The target is the RNA 2',3'-cyclic phosphodiesterase of Actinoplanes.

Target sequence: MSLFVAIFPPEDVRRDLASSVPGIRSRADKWHVTLAFLGDADPALVAPALGQASLGDPFTLRLTGGGRFRSVVWAGLGGDVASLGALRDRVVGCLAGFPIDDRDFQPHLTVSYRYSASILNGLADYAGPEWWVRGVSLVRSAEGTYSRIGEWTLP

Starting binder sequence: MSEEEKKEAEAFAKAYREEAEKFNEEHGFDFEYDDDAEQLLNFDEVLKAQPGISIEFLLEEVLEELLDELEELLEERNQ

Modelled complex:
């Protein structure tokens, strides 16, 4: 079981990526931008901490380009990446009492955990539609299945 | 990676190979998996690039992706 805080792109953004880059094997409804991993932290303690936080104003993102961490292939983020970084900093800050790794943030949206040059090359020219980030989710993952156990809107 | 994480990755890589071999034998496919299994032993850079990620989370996602791919291969055959 793993707990994390993430942004999920809306269905139209997911559909655009899936139709534009053939061969992506991962499930589009699991695509996300992780803000913080919390391991085995207790959701009953994490959720109130997030609920007390000021997470800043809504901002826009888009999926653009691609990259990899060895075998992991991901779509890149564009748009208001400064606000994305600020959002991540606020999330980490409000969860300082938990075992959080606060190293440099490298925002990405993983599309494949198995390396594929074809997917990576398809991402290189990809430029997706903008969307408004209006909230964050607290997610529990067990055996690859996600449960969104809390959601918080940006004002 | 720690020694415990290496042992977990090795056990998972073995299970990954066994699942792919079982699929190939059961359904008559020649799904290629050796490069994938080797990559599982080299997750150190992946773990370092994603602050706070656990090897357990990563391995669960890798397994889910394998199983989804195998299911798609079978569905395409049966079309």

All structures and binding outcomes here are computed predictions, and none has been tested by experiment.

The first round pairs P51K with E65V, and together they appear to disfavor binding strongly in the prediction. In the starting binder, loop residue P51 rests against target D101 and R103, while E65 in helix 3 hydrogen-bonds to target S112 and the backbone of Y113. Valine's side chain cannot make such bonds, but the variant has no reliable pose, and either substitution could be responsible.

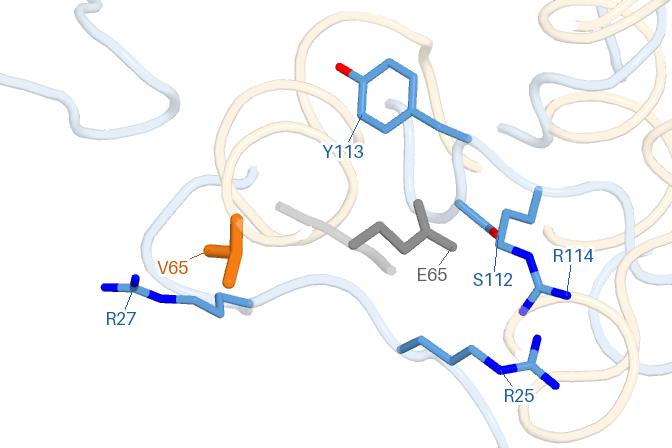
E65V laid onto the earlier pose near target S112, Y113 and R114, with the old side chain gray, the new one orange and target residues blue. Each close-up shows one of several predicted models, with close polar atoms joined by dashes; some don't hold up in repeat predictions, and the text doesn't count them.

After E8K and E72Q, the binder is predicted to bind tighter. Position 8, in helix 1, has no lasting target contact before or after. E72 in helix 3 had none either, but Q72 lies against target R25 and hydrogen-bonds to its backbone, plausibly because an amide can donate hydrogen bonds as well as accept them. Elsewhere, binder F31 and E32 reach target R114 and G52 bonds to target D101, while Y16 lets go of target R114 and E64 of R27. The credit cannot be divided, and both substitutions enter the incumbent, our best design so far.

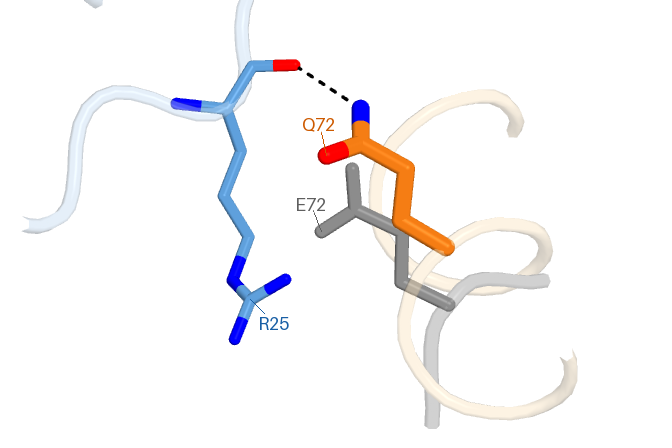
E72Q beside target R25.

Carrying E61W, the binder is predicted to bind far worse than the incumbent, and no dependable pose emerges. E61 in helix 3 forms a salt bridge with target K30, hydrogen-bonds to Y146 and touches Y113. A bulky, uncharged indole presumably cannot fill that polar role.

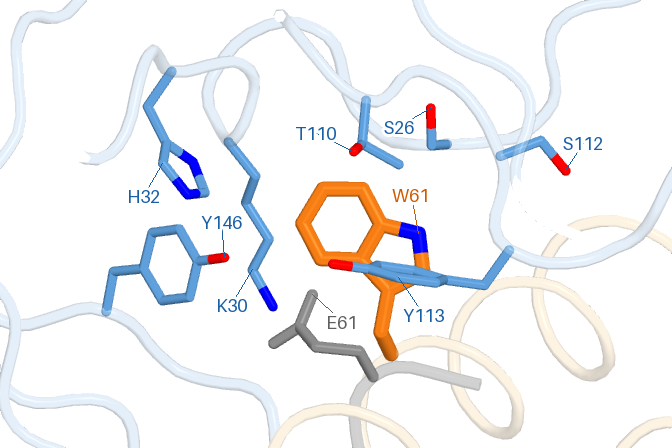
E61W near target K30, Y113 and Y146.

If E65M and E76K were made, predicted binding would be badly compromised. M65 still lies against target S112 and Y113 but gives up the glutamate's hydrogen bonds. Farther along helix 3, K76 replaces a salt bridge to target R25 with a positive charge beside a positive charge. Either change could be costly.

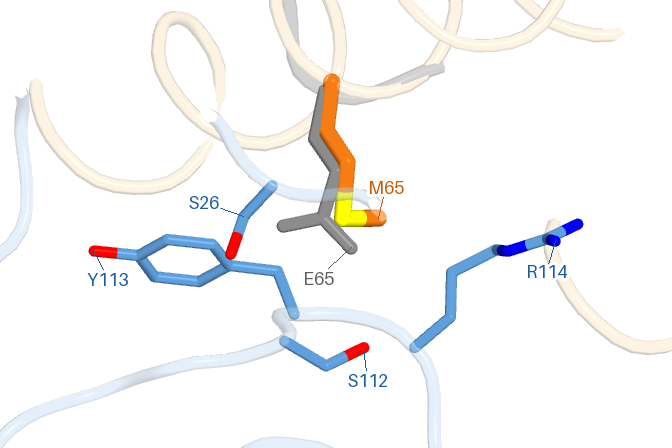
E65M with target S112, Y113 and R114.

If we introduce P51E and Q72E, we can expect much looser binding. E51 leaves target D101 and R103 and only grazes F69 and H108. E72 trades its backbone hydrogen bond for a salt bridge with target R25, and binder F31, E32 and D36 all lose hold of target R114. A new salt bridge, then, need not mean a better interface.

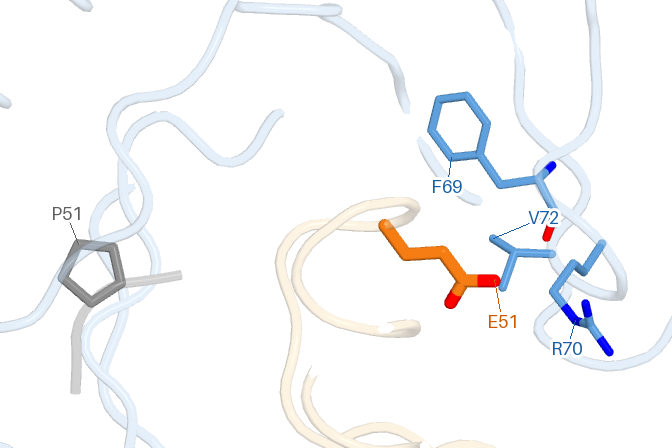
P51E near target F69, R70 and V72, with the old binder laid onto the new pose.

Were the binder to take on F31D and D68E, the predicted result would be a large loss of binding. Position 68 in helix 3 touches target R27 with either acid. In the loop, F31 lies against target R114, whereas D31 finds no stable partner, and several hydrogen bonds involving backbone atoms disappear. An aromatic ring suits arginine's flat, charged end, so its removal is the likelier cause, though the pair is not separated.

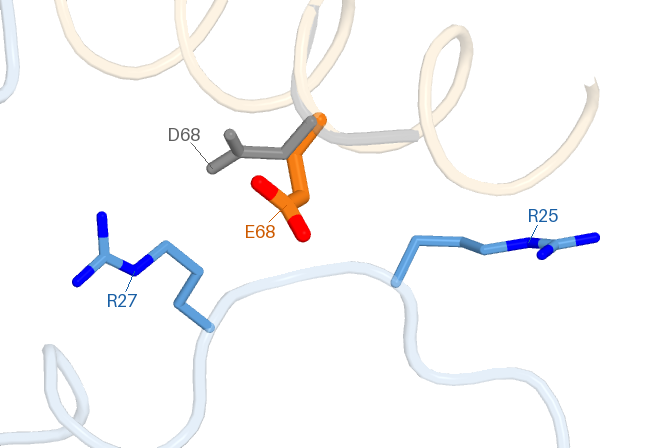
D68E near target R25 and R27.

Taken together, S54R and L58D appear to disfavor binding heavily, and the model cannot place the binder with confidence. Loop residue S54 only brushes target S2, but L58 in helix 3 leans on target Y113. A carboxylate is probably a poor partner for that ring, although the long arginine may also interfere.

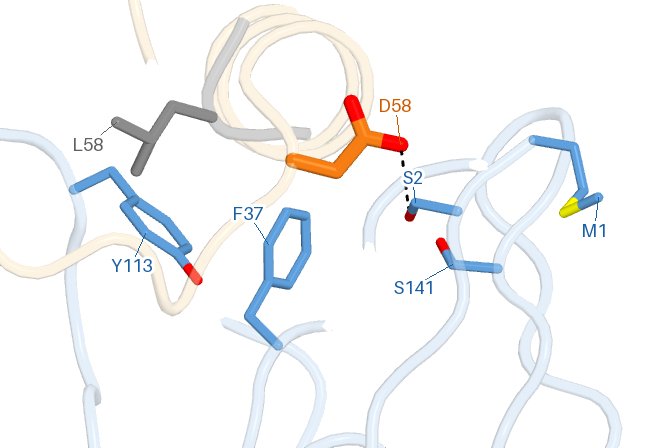
L58D near target F37 and Y113.

After F57Y and E65D, the binder is expected to bind more loosely. Y57 in helix 3 keeps the phenylalanine's contacts with target S2, F4, F37 and S141 and adds a hydrogen bond to Y146. The shorter D65 still bonds to the backbone of target Y113 but no longer reaches S112 or R114. That shortfall may explain the decline, but we have no separate verdict on the tyrosine.

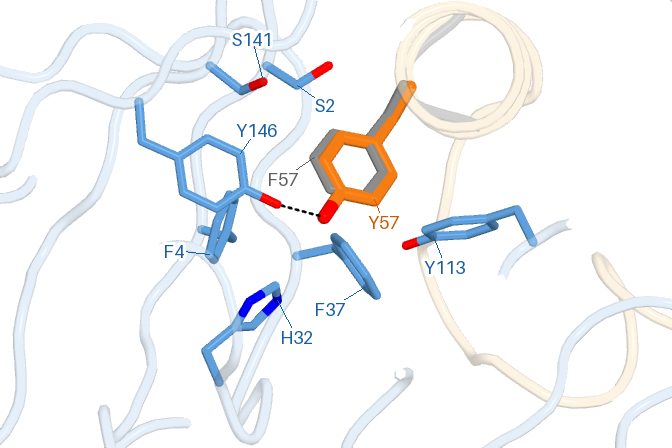
F57Y among target S2, F4, F37, S141 and Y146.

Carrying F57E alone, the binder is expected to bind far worse than the incumbent, with no trustworthy pose. F57 nestles against the target strand residues F4 and F37. Glutamate removes that ring-to-ring packing and brings a charge to a greasy patch, which probably explains the damage.

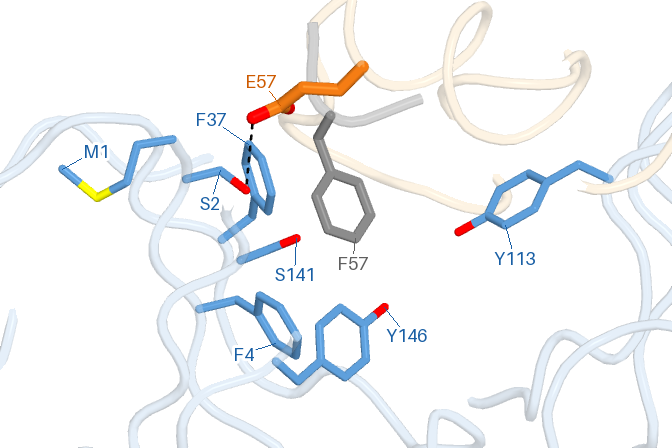
F57E near target F4, F37 and Y146.

If D44E were made, computed binding would be improved. Neither acid at this helix 2 position makes a persistent target contact, so the effect seems indirect. Binder E38 gains a salt bridge with target R70, L41 settles against it and N42 hydrogen-bonds to it, while D36 releases target R114. Glutamate favors helices more than aspartate does and may steady this segment. D44E joins the incumbent.

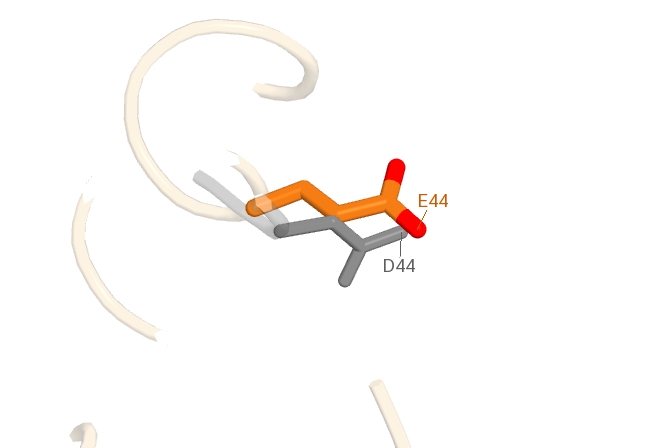
D44E, with no target residue close enough to draw.

If we introduce E32Y, the model shows looser binding. Loop residue E32 only skims target R114, and Y32 bonds to it through the backbone, which needs no particular side chain. Meanwhile binder E38 and N42 lose their polar links to target R70. Those losses may outweigh the gain, though the contacts do not show why they occur.

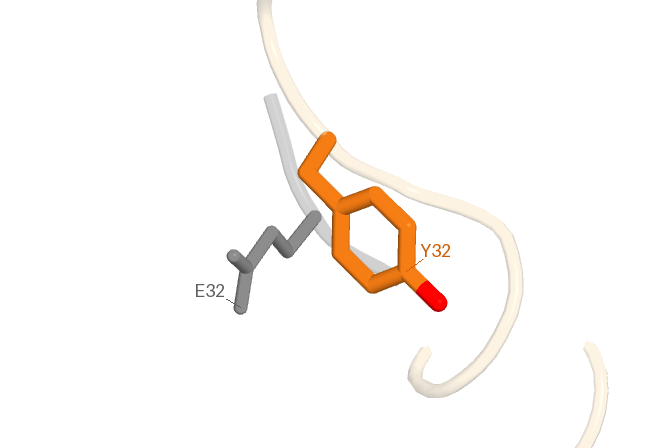
E32Y, with no target residue within drawing range.

Were the binder to take on P51I, we would expect a steep loss of binding. I51 abandons target D101 and R103 for F69 and V72, with a backbone hydrogen bond to H108. The pose shifts, and binder E38, L41 and N42 all leave target R70. Proline's rigid ring probably sets the loop's shape, which would also fit the earlier variants carrying lysine and glutamate here.

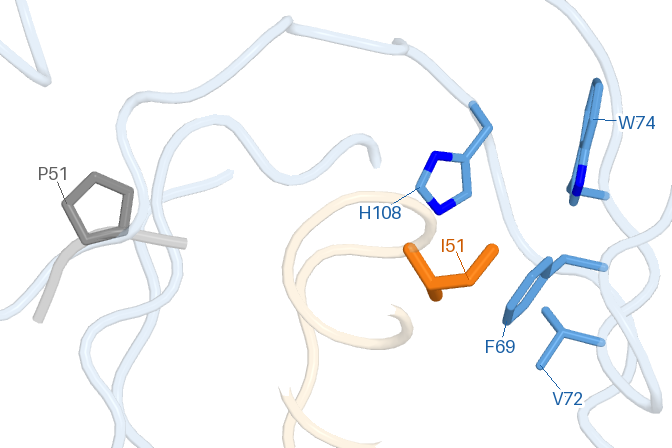
P51I near target F69, V72 and H108, with the old binder laid onto the new pose.

Taken on its own, E38D appears to be binding-neutral in the prediction. Both acids form a salt bridge from helix 2 to target R70, whose long, flexible side chain can presumably make up the difference in reach. The incumbent keeps E38.

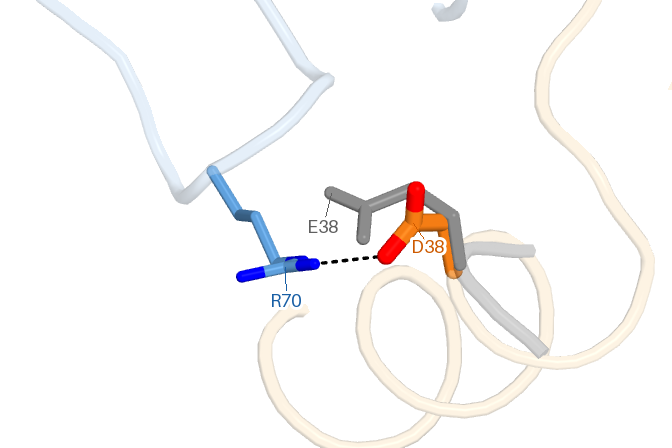
E38D beside target R70.

After F57T, the binder is predicted to bind much more loosely. T57 hydrogen-bonds to target S2 but no longer touches F4, F37 or S141. Even with a new bond from binder E61 to target S141, a small polar residue seems unable to replace the ring's broad packing.

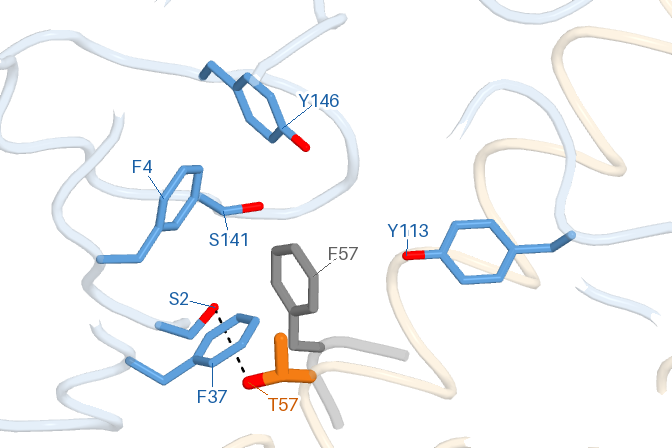
F57T near target S2, F4 and F37.

Carrying E65Q, the binder is predicted to bind better than the incumbent. Q65 preserves the hydrogen bonds to target S112 and the Y113 backbone, though not the one to the R114 backbone, and binder V46 gains contact with target F69. Unlike valine, methionine or aspartate, glutamine retains both glutamate's length and a polar tip. The contacts do not fully explain the gain, but a neutral amide may be easier to bury. E65Q is carried forward.

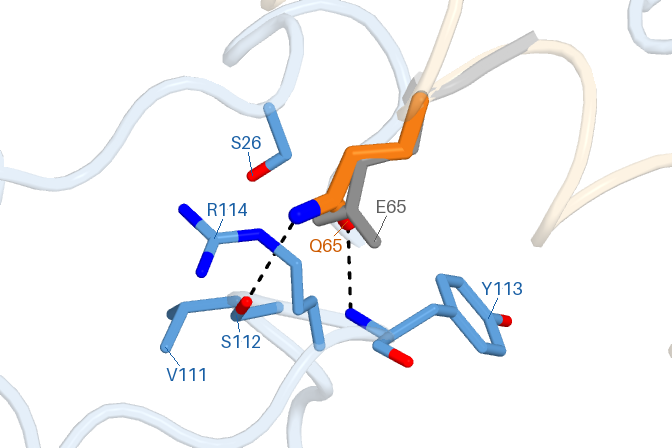
E65Q with target S112, Y113 and R114.

If L41G were made, modelled binding would be about the same. L41 in helix 2 rests on target R70, and glycine hardly reaches it, so this contact seems to contribute little. The incumbent retains leucine.

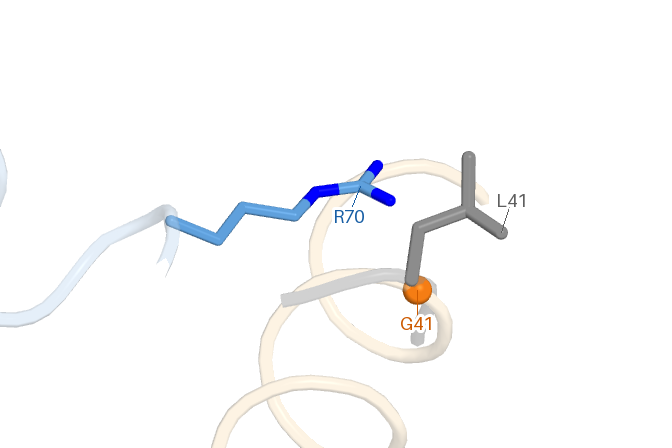
L41G beside target R70.

If we introduce Q50S, the prediction is far looser binding. Loop residue Q50 lies against target F69 and H108 and hydrogen-bonds to the histidine. Serine is apparently too short, making only glancing contact with target F69 and R103, and binder E38 and N42 also lose their bonds to target R70.

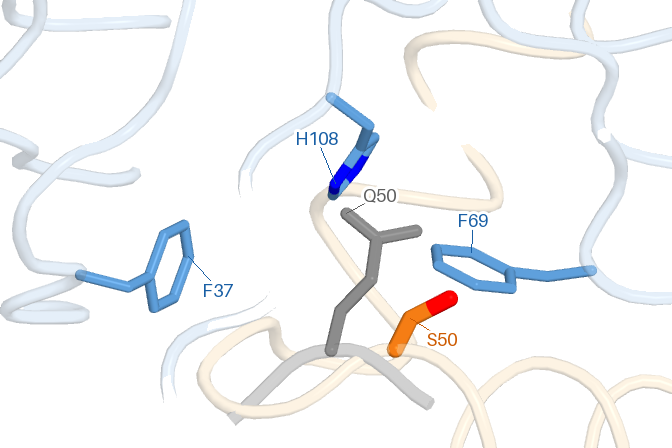
Q50S near target F37, F69 and H108.

The best design overall carries E8K, D44E, E65Q and E72Q. It is predicted to bind far better than the starting binder, with a confidently modelled interface.

Final binder sequence: MSEEEKKKAEAFAKAYREEAEKFNEEHGFDFEYDDDAEQLLNFEEVLKAQPGISIEFLLEEVLEQLLDELEQLLEERNQ

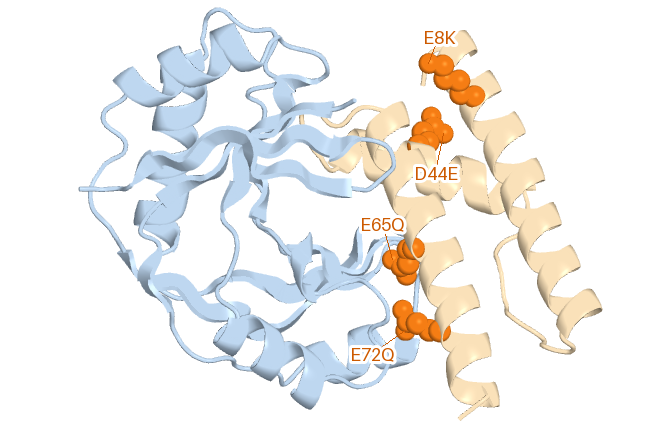
The whole final complex, with the target pale blue, the binder pale orange and the side chains that differ from the start as orange spheres.

The predictions favor a binder with an aromatic ring at 57 against target F4 and F37, an acid at 61 for target K30 and Y146, and glutamine at 65 for target S112 and Y113. In the loop, they favor proline at 51 and glutamine at 50, which reaches target H108. Target R70 is well served by either acid at 38 and by N42, with glutamate at 44 apparently helping indirectly, while the side chain at 41 seems dispensable.

Paired substitutions give weaker support for binder F31 against target R114, L58 against target Y113, and Q72 and E76 beside target R25. The changes to avoid are a small or charged residue at 57, tryptophan at 61, a shortened side chain at 50, replacement of P51 and tyrosine at 32. Short or nonpolar residues at 65 and a positive charge facing target R25 are probably unwelcome too.